# Nanobody edits against an eIF-2B alpha N-terminal region

The nanobody covers a face of neighbouring strands and their adjoining loops, where hydrophobic side chains lie among polar and charged ones. This surface belongs to the target, the N-terminal region of a Sulfurihydrogenibium azorense protein annotated as initiation factor eIF-2B alpha subunit 1.

Target: MQIKTHLKIDNSLSGYPLSIEEGKTATVKLITDQRMVADEKGLIHGGFIFSAADYCAMITVNHPNVVLGSSEVKFLKPLKLGQNAIFQSQVLSQEGKKVMVKVVGYIEDTNGQFFEGMFKCYILDKHVLE

Starting nanobody: QVQLQESGGGLVQAGGSLRLSCAASGRLDDLLAMGWFRQAPGKEREFVATVFWNNGYTVYADFVKGRFTLSRDNAKNMVYLQMNSLKPEDTAVYYCGARDILESPDPNGFANYWGQGTQVTVSS

The predicted pose of the binder on its target:
């Protein structure tokens, strides 16, 4: 598993890559912790869920110059502190530099789907900041 | 459409072993995952073990860690559940379930397609 993008990501915040098949699929595990909690009931902020799903999509494309252009996501069930999540991606299509990636998220111990998203990714000719 | 056929259930004494098999057929191009779920009388269906089809990543429920092993045969579109150290509380109907990435799952988020189930009975 060689990751070529997002090399400075903090895996403790945005998930740990478990496997990658470049251009096809990837699996990312999010381990929840106190930094991600949105309220006193232990609800995990959707931004961290999105971050792990996006990371899963980015390493699926796995190009040094990949960027996310847009996404449409659904939060189907809450995630709470103490639960872990598994994100699984699949490339649905690629048309030149545009890659459509579907990502689904499952609560690990129950295997119930709690997230899904469509990620429109672009492979740029050079790094987006250049 | 995906069809699933389970086999391997039966009666076994506590401490014994069984191997469940599930054969998948039909349109498998968008298969995300296949796995095993179980339902005891009067209880809701619960997750046992699932494998993600494209990369082989496998997830187990906490109650089966170390006792059950899920494996797959990609060439035959089969998944297997090796169940060791069986306990009377493992008694249930075991269902093979499959998840298609493009379609909405059942209300629990488990699967789009189900087999008919195979009975596992563990006696004292």
């Amino acid at each position: 598993m060689q990751i070529k993008t997002h090399l400075k990501i903090d895996n403790s915040l945005s998930g740990y890559p478990l496997s990658i098949e470049e251009g096809k699929t990837a699996t990312v595990k999010l381990i929840t912790d106190q930094r991600m909690v949105a309220d006193e009931k232990g609800l995990i902020h959707g931004g961290f869920i999105f971050s792990a799903a996006d990371y899963c999509a980015m390493i699926t494309v796995n190009h040094p110059n990949v960027v996310l252009g847009s996404s449409e996501v659904k939060f189907l069930k809450p995630l709470k502190l103490g639960q872990n999540a598994i994100f699984q991606s699949q490339v649905l299509s690629q048309e030149g530099k545009k890659v459509m990636v579907k990502v689904v998220g499952y609560i690990e111990d129950t295997n119930g789907q709690f997230f899904e998203g469509m990620f429109k990714c672009y492979i740029l000719d050079k790094h987006v900041l250049e | 459409q995906v069809q699933l056929q389970e086999s391997g259930g039966g009666l076994v004494q506590a401490g014994g072993s069984l191997r469940l098999s599930c054969a998948a057929s039909g349109r498998l191009d968008d298969l995300l995952a296949m796995g095993w779920f179980r339902q005891a009388p009067g209880k809701e269906r619960e997750f046992v073990a699932t494998v993600f089809w494209n990369n082989g990543y496998t997830v187990y429920a906490d109650f089966v860690k170390g006792r059950f092993t899920l494996s797959r045969d990609n060439a035959k579109n089969m998944v297997y559940l090796q169940m060791n150290s069986l306990k009377p509380e493992d008694t249930a109907v075991y269902y093979c379930g499959a998840r298609d990435i493009l379609e909405s799952p059942d209300p629990n988020g488990f699967a789009n397609y189900w087999g008919q189930g195979t009975q596992v009975t563990v006696s004292s």

Every complex here is a model, and every binding outcome is computed from those models, not measured. Residues are numbered sequentially along each chain, without an antibody numbering scheme. All edits are in the binder, and each candidate is built on and compared with the reference, the best design so far.

## Candidate 1: L32F, N54L, Y57F, P105G

What happens when all three CDR loops change together?

Result: Computed binding goes up sharply, making this the reference. In CDR1, F32 keeps leucine's packing on target V104 and Y106 and also reaches Q88 and Q90. In CDR2, L54 stays against target T25 and trades a hydrogen bond to Q90 for packing, while F57 keeps target L18 and T27 but loses I86. In CDR3, G105 gains a backbone hydrogen bond to target E116. Broader nonpolar coverage and a more flexible loop may both help, but no edit is isolated.

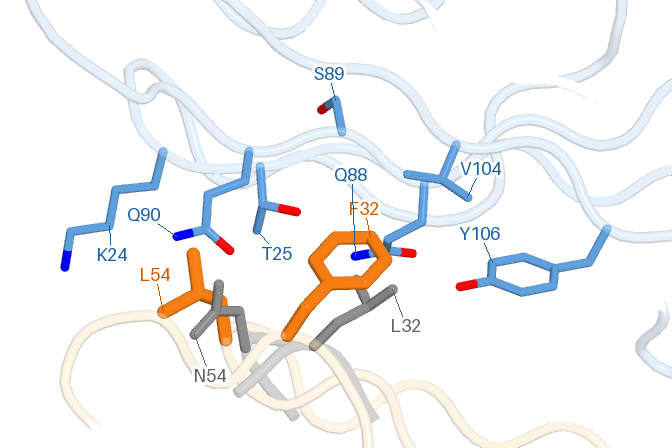
L32F and N54L near target T25, Q88, Q90, V104 and Y106, with old side chains gray, new ones orange and target residues blue. Each close-up shows one of several predicted models, with close polar atoms joined by dashes; the text goes by what most predictions agree on, which may be fewer bonds.

## Candidate 2: F32M, L54G, I101T

How do three smaller side chains fare?

Result: The candidate is predicted to bind much worse, with no reliable placement on the target. In the reference, binder F32, L54 and I101 all press on target Q90, so shrinking them together may strip the cover from one shared patch.

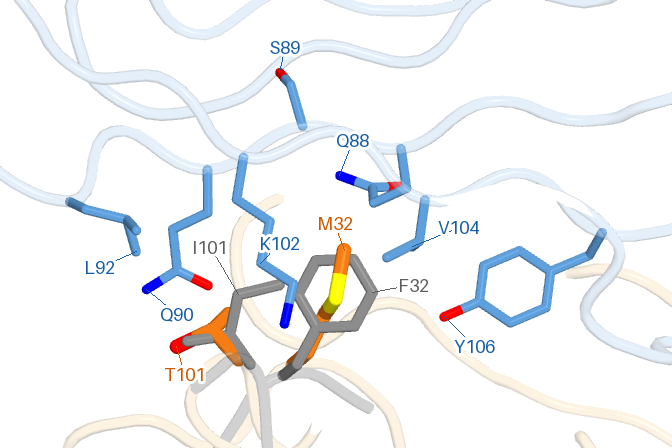
F32M and I101T near target Q90, L92, V104 and Y106.

## Candidate 3: I101Q

What does an amide do at this CDR3 position?

Result: Computed binding goes down steeply. Isoleucine lies against target Q90, L92 and K102. Glutamine keeps the backbone hydrogen bond to target K102 and adds one to Q90, but loses that packing. The site seems to value a hydrophobic fit above an extra polar bond.

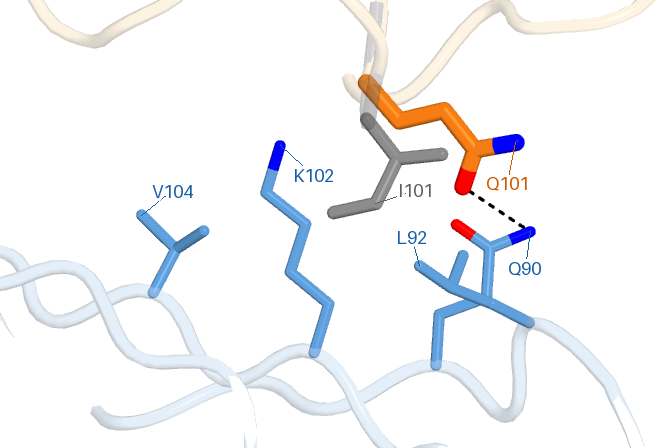
I101Q beside target Q90, L92 and K102.

## Candidate 4: I101V, S104G, F110I

What follows from trimming CDR3 in three places?

Result: Predicted binding is far worse, and the modelled complex is uncertain. Valine shortens the side chain reaching target L92, and isoleucine removes the ring resting on target N111. Binder S104 only grazes the target, but glycine could loosen the loop. Any of these may contribute.

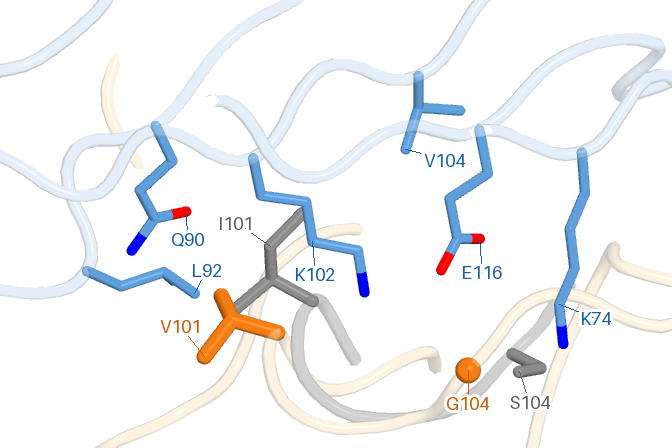
I101V and S104G near target K74, L92, K102 and E116.

## Candidate 5: R99F

How does a ring compare with arginine in CDR3?

Result: Computed binding goes down by a wide margin. Binder R99 hydrogen-bonds to target Q113 and forms a salt bridge with E116, although it sits near the like-charged K102. Phenylalanine only brushes target V104, Y106 and Q113, apparently giving up polar bonds for little packing.

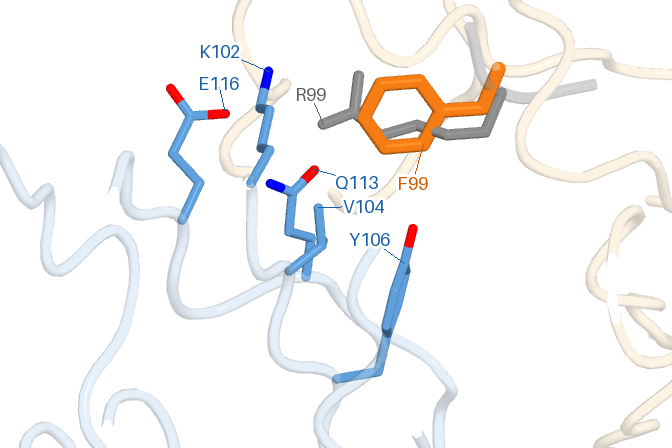
R99F among target K102, Y106, Q113 and E116.

## Candidate 6: R99Q, E103I, G109S

What if CDR3 sheds two charges and a glycine?

Result: This candidate is predicted to bind better and becomes the reference. Binder Q99 loses the salt bridge but keeps a hydrogen bond to target Q113, and both bonds to and packs against Y106. Being neutral, it should also escape repulsion from target K102. Binder I103 makes no lasting contact and S109 only slight ones, so Q99 is a plausible but unproven source of the gain.

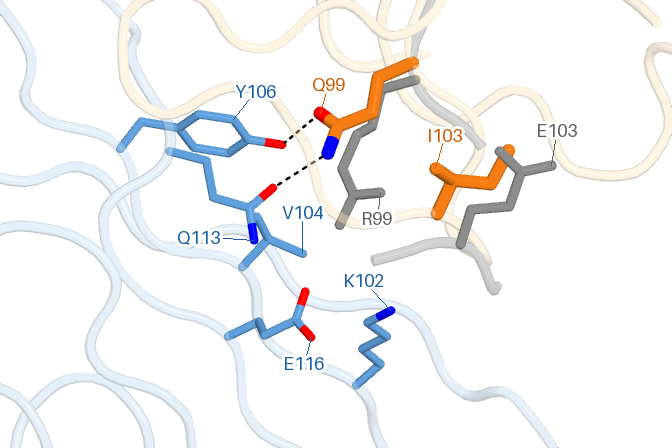
R99Q and E103I near target K102, Y106, Q113 and E116.

## Candidate 7: F32Y, V59A, N108L

What comes of adding a hydroxyl, shortening a valine and replacing an amide?

Result: Computed binding goes down heavily, and no dependable pose emerges. Alanine may fall short of target I86, leucine cannot reproduce binder N108's side-chain hydrogen bonding near target K77, and the hydroxyl may crowd the site at target V104 and Y106.

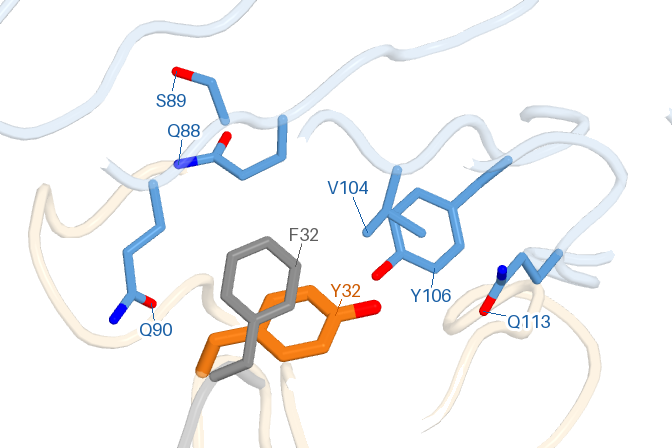
F32Y, laid onto the reference pose, near target Q88, Q90, V104 and Y106.

## Candidate 8: F57L, L102F, S104T, D106L

How does the binder respond to one CDR2 edit and three in CDR3?

Result: It is predicted to bind far worse, without a convincing docked position. The ring covering target L18 and T27 is gone. The edits also alter binder S104 and D106, which hydrogen-bond to target E116 and the Q113 backbone respectively, so the cause remains open.

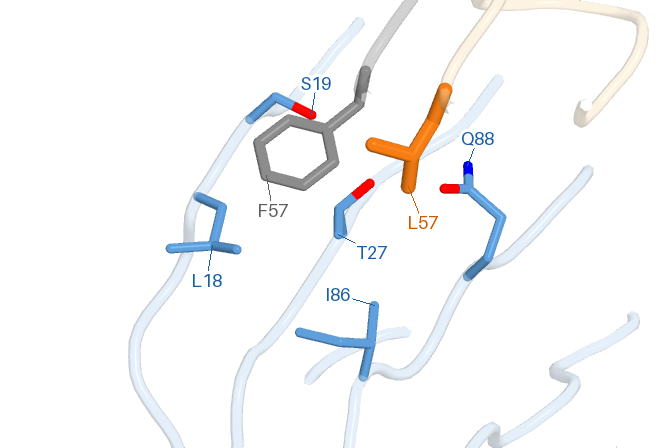
F57L beside target L18, T27 and I86.

## Candidate 9: F57V, S109L, F110Y

What happens with a smaller CDR2 residue and two larger ones in CDR3?

Result: A large drop in computed binding comes with an unresolved pose. Valine may cover target L18 and T27 poorly, and leucine may crowd the target's N111–Q113 loop. The tyrosine's effect cannot be separated from theirs.

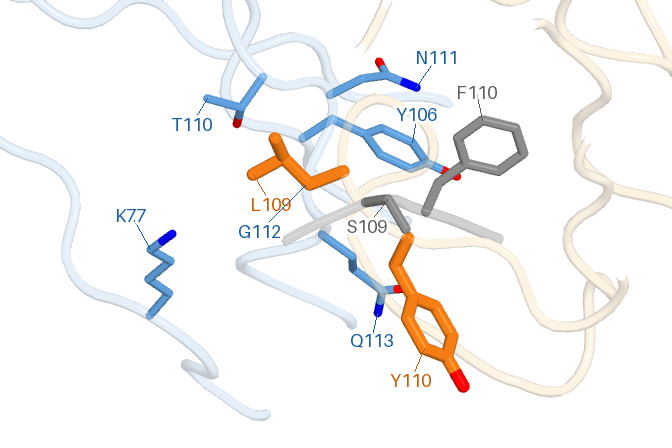
F110Y and S109L, laid onto the reference pose, near target Y106, N111, G112 and Q113.

## Candidate 10: T50L, Q99F, P107Q

What do two new hydrophobic residues and a proline replacement bring?

Result: Predicted binding is much worse, and the binder shifts. Binder L50 packs on target Y106 and binder Q107 on target L76, but T50's hydrogen bond to target N111 disappears. F99 holds no steady contact where glutamine bonded to target Y106 and Q113, echoing candidate 5.

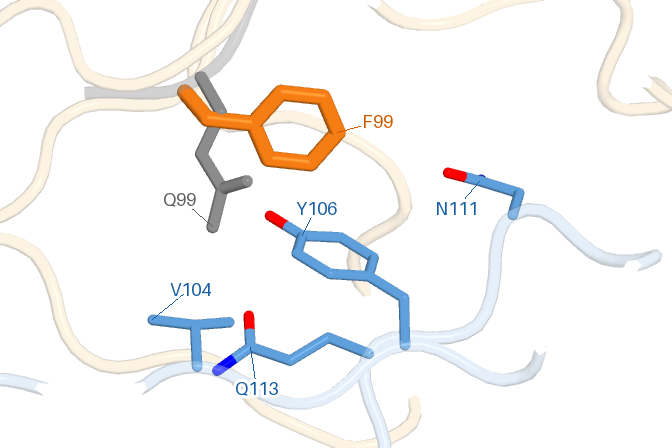
Q99F near target V104, Y106 and Q113.

## Candidate 11: F32P, P107T, S109L

What if CDR1 gains a proline while CDR3 loses one and gains a leucine?

Result: Computed binding goes down greatly, leaving the placement in doubt. Proline is unlikely to span target Q88, Q90, V104 and Y106 as F32 does. The other two positions touch the target only lightly, but could affect loop shape.

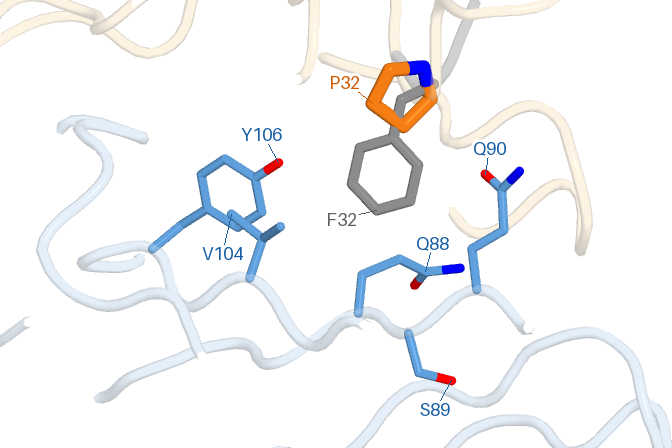
F32P, laid onto the reference pose, near target Q88, Q90, V104 and Y106.

## Candidate 12: F57N, I101V, F110L

How do an amide and two smaller aliphatic residues fare?

Result: The design is predicted to bind far worse and finds no trustworthy pose. Packing probably thins at three target sites at once: L18 and T27, the patch around L92, and Y106 and N111.

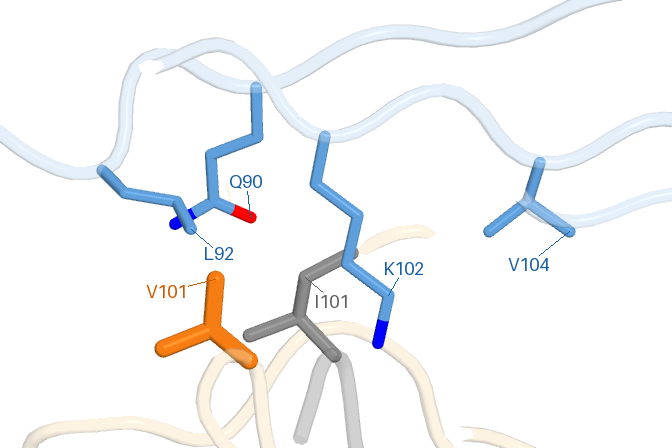
I101V beside target Q90, L92 and K102.

## Candidate 13: V59R, G105H, D106T

What does arginine in CDR2 do alongside two adjacent CDR3 edits?

Result: Computed binding goes down substantially. Binder R59 keeps valine's packing on target I86, reaches Y106, and hydrogen-bonds to the target backbone at I107, E108 and T110. However, binder positions 105 and 106 lose their backbone bonds to target Q113, and N108 loses its bond to target K77. A disturbed CDR3 may outweigh the new contacts.

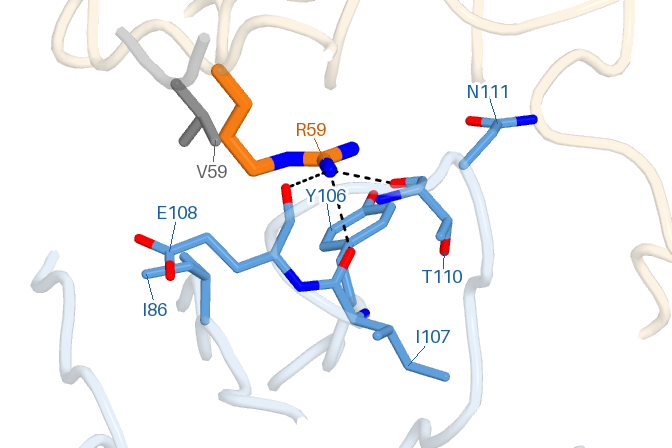
V59R near target I86, Y106, I107, E108 and T110.

## Candidate 14: L54Y, Q99T, F110Y

What follows from two tyrosines and a threonine?

Result: Predicted binding is again much worse, with no well-defined complex. Tyrosine may be too bulky where L54 meets target T25 and Q90, and threonine may be too short to bridge target Y106 and Q113. F110Y's share is unclear.

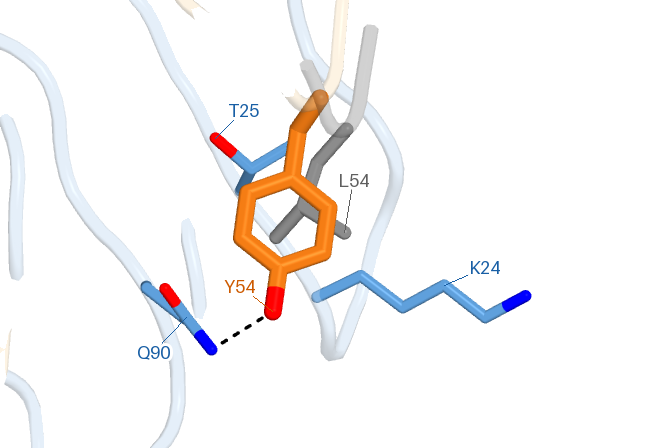
L54Y beside target K24, T25 and Q90.

## Candidate 15: N55E, F57Y, I101W

How are an acid and two larger side chains received?

Result: Computed binding goes down sharply, and the pose is unreliable. Binder N55 hydrogen-bonds to target S19, T27 and Q88; glutamate could disrupt these bonds and repel target E21. Tryptophan may overfill the site at target L92, while Y57 simply restores the starting residue.

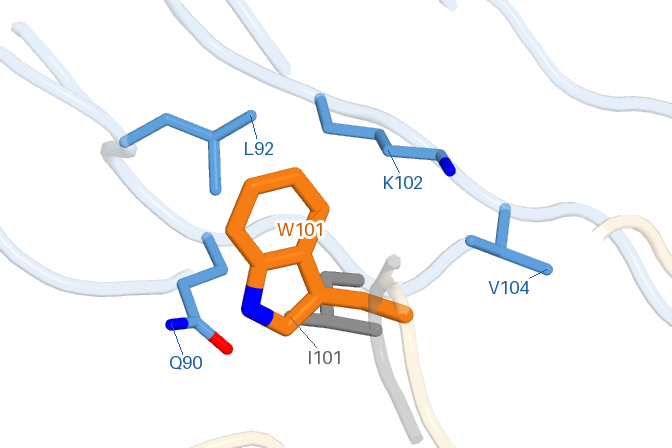
I101W, laid onto the reference pose, near target Q90, L92 and K102.

## Candidate 16: F110Y

What does this CDR3 hydroxyl do alone?

Result: The candidate is predicted to bind better and becomes the reference. Phenylalanine packs on target Y106 and N111, with a backbone bond to N111; tyrosine instead rests on N111 and G112. Framework residues F47 and D62 gain contacts with target D109, while several hydrogen bonds elsewhere vanish. These exchanges do not clearly explain the gain, but the losses in candidates 9 and 14 now point toward their other edits.

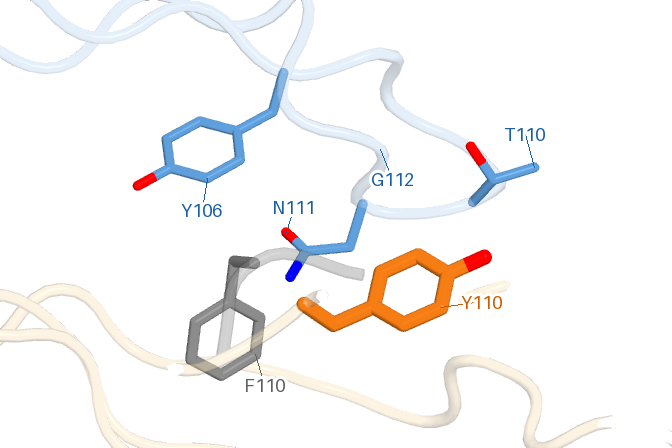
F110Y beside target Y106, N111 and G112.

## Candidate 17: F57S

What does a small polar residue do at this CDR2 position?

Result: Computed binding goes down steeply, with no credible pose. As the only edit, it suggests that covering target L18 and T27 takes a large side chain, consistent with candidates 8, 9 and 12.

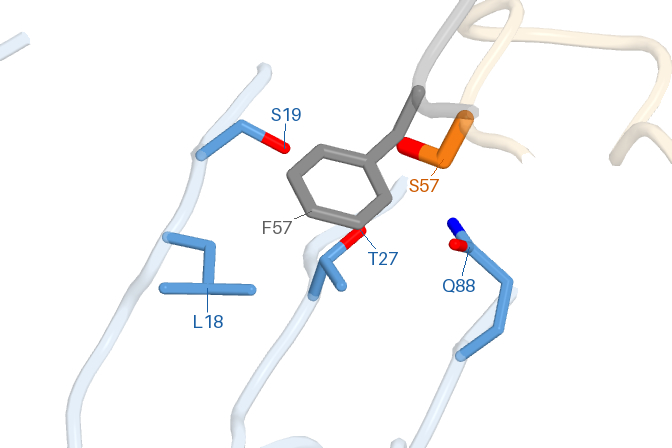
F57S beside target L18, S19 and T27.

## What the target wants

Candidate 16 is the best design overall, with a confidently modelled interface and far better predicted binding than the start. It carries L32F, N54L, Y57F, R99Q, E103I, P105G, G109S and F110Y.

Final nanobody: QVQLQESGGGLVQAGGSLRLSCAASGRLDDLFAMGWFRQAPGKEREFVATVFWLNGFTVYADFVKGRFTLSRDNAKNMVYLQMNSLKPEDTAVYYCGAQDILISGDPNSYANYWGQGTQVTVSS

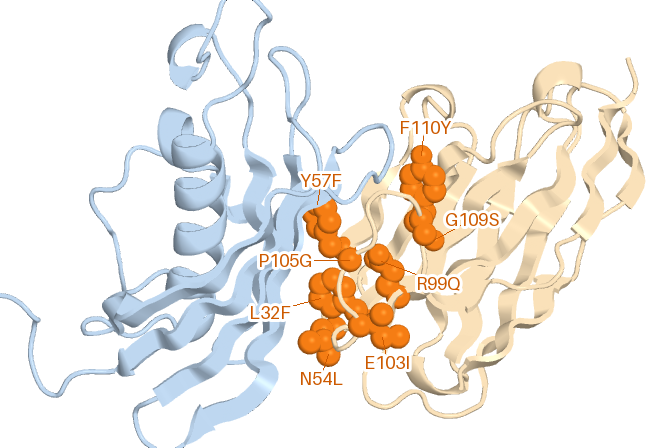
The final complex, with the target pale blue, the binder pale orange and side chains that differ from the start as orange spheres.

The predictions favor hydrophobic cover across the target's strands: binder F32 over target Q88, Q90, V104 and Y106, binder F57 over target L18 and T27, and binder I101 against target Q90, L92 and K102. Binder F52 and L54 extend that cover.

Among the polar contacts, the models favor binder Q99 bonding to target Y106 and Q113, with binder N55 retained at target T27 and Q88. Tyrosine suits binder position 110, against the target's N111–G112 loop.

Single edits argue against serine at binder position 57, phenylalanine at 99 and glutamine at 101. Combined edits suggest, less firmly, avoiding smaller residues at binder position 32, size changes at 54 and 101, and bulk at 105 and 109.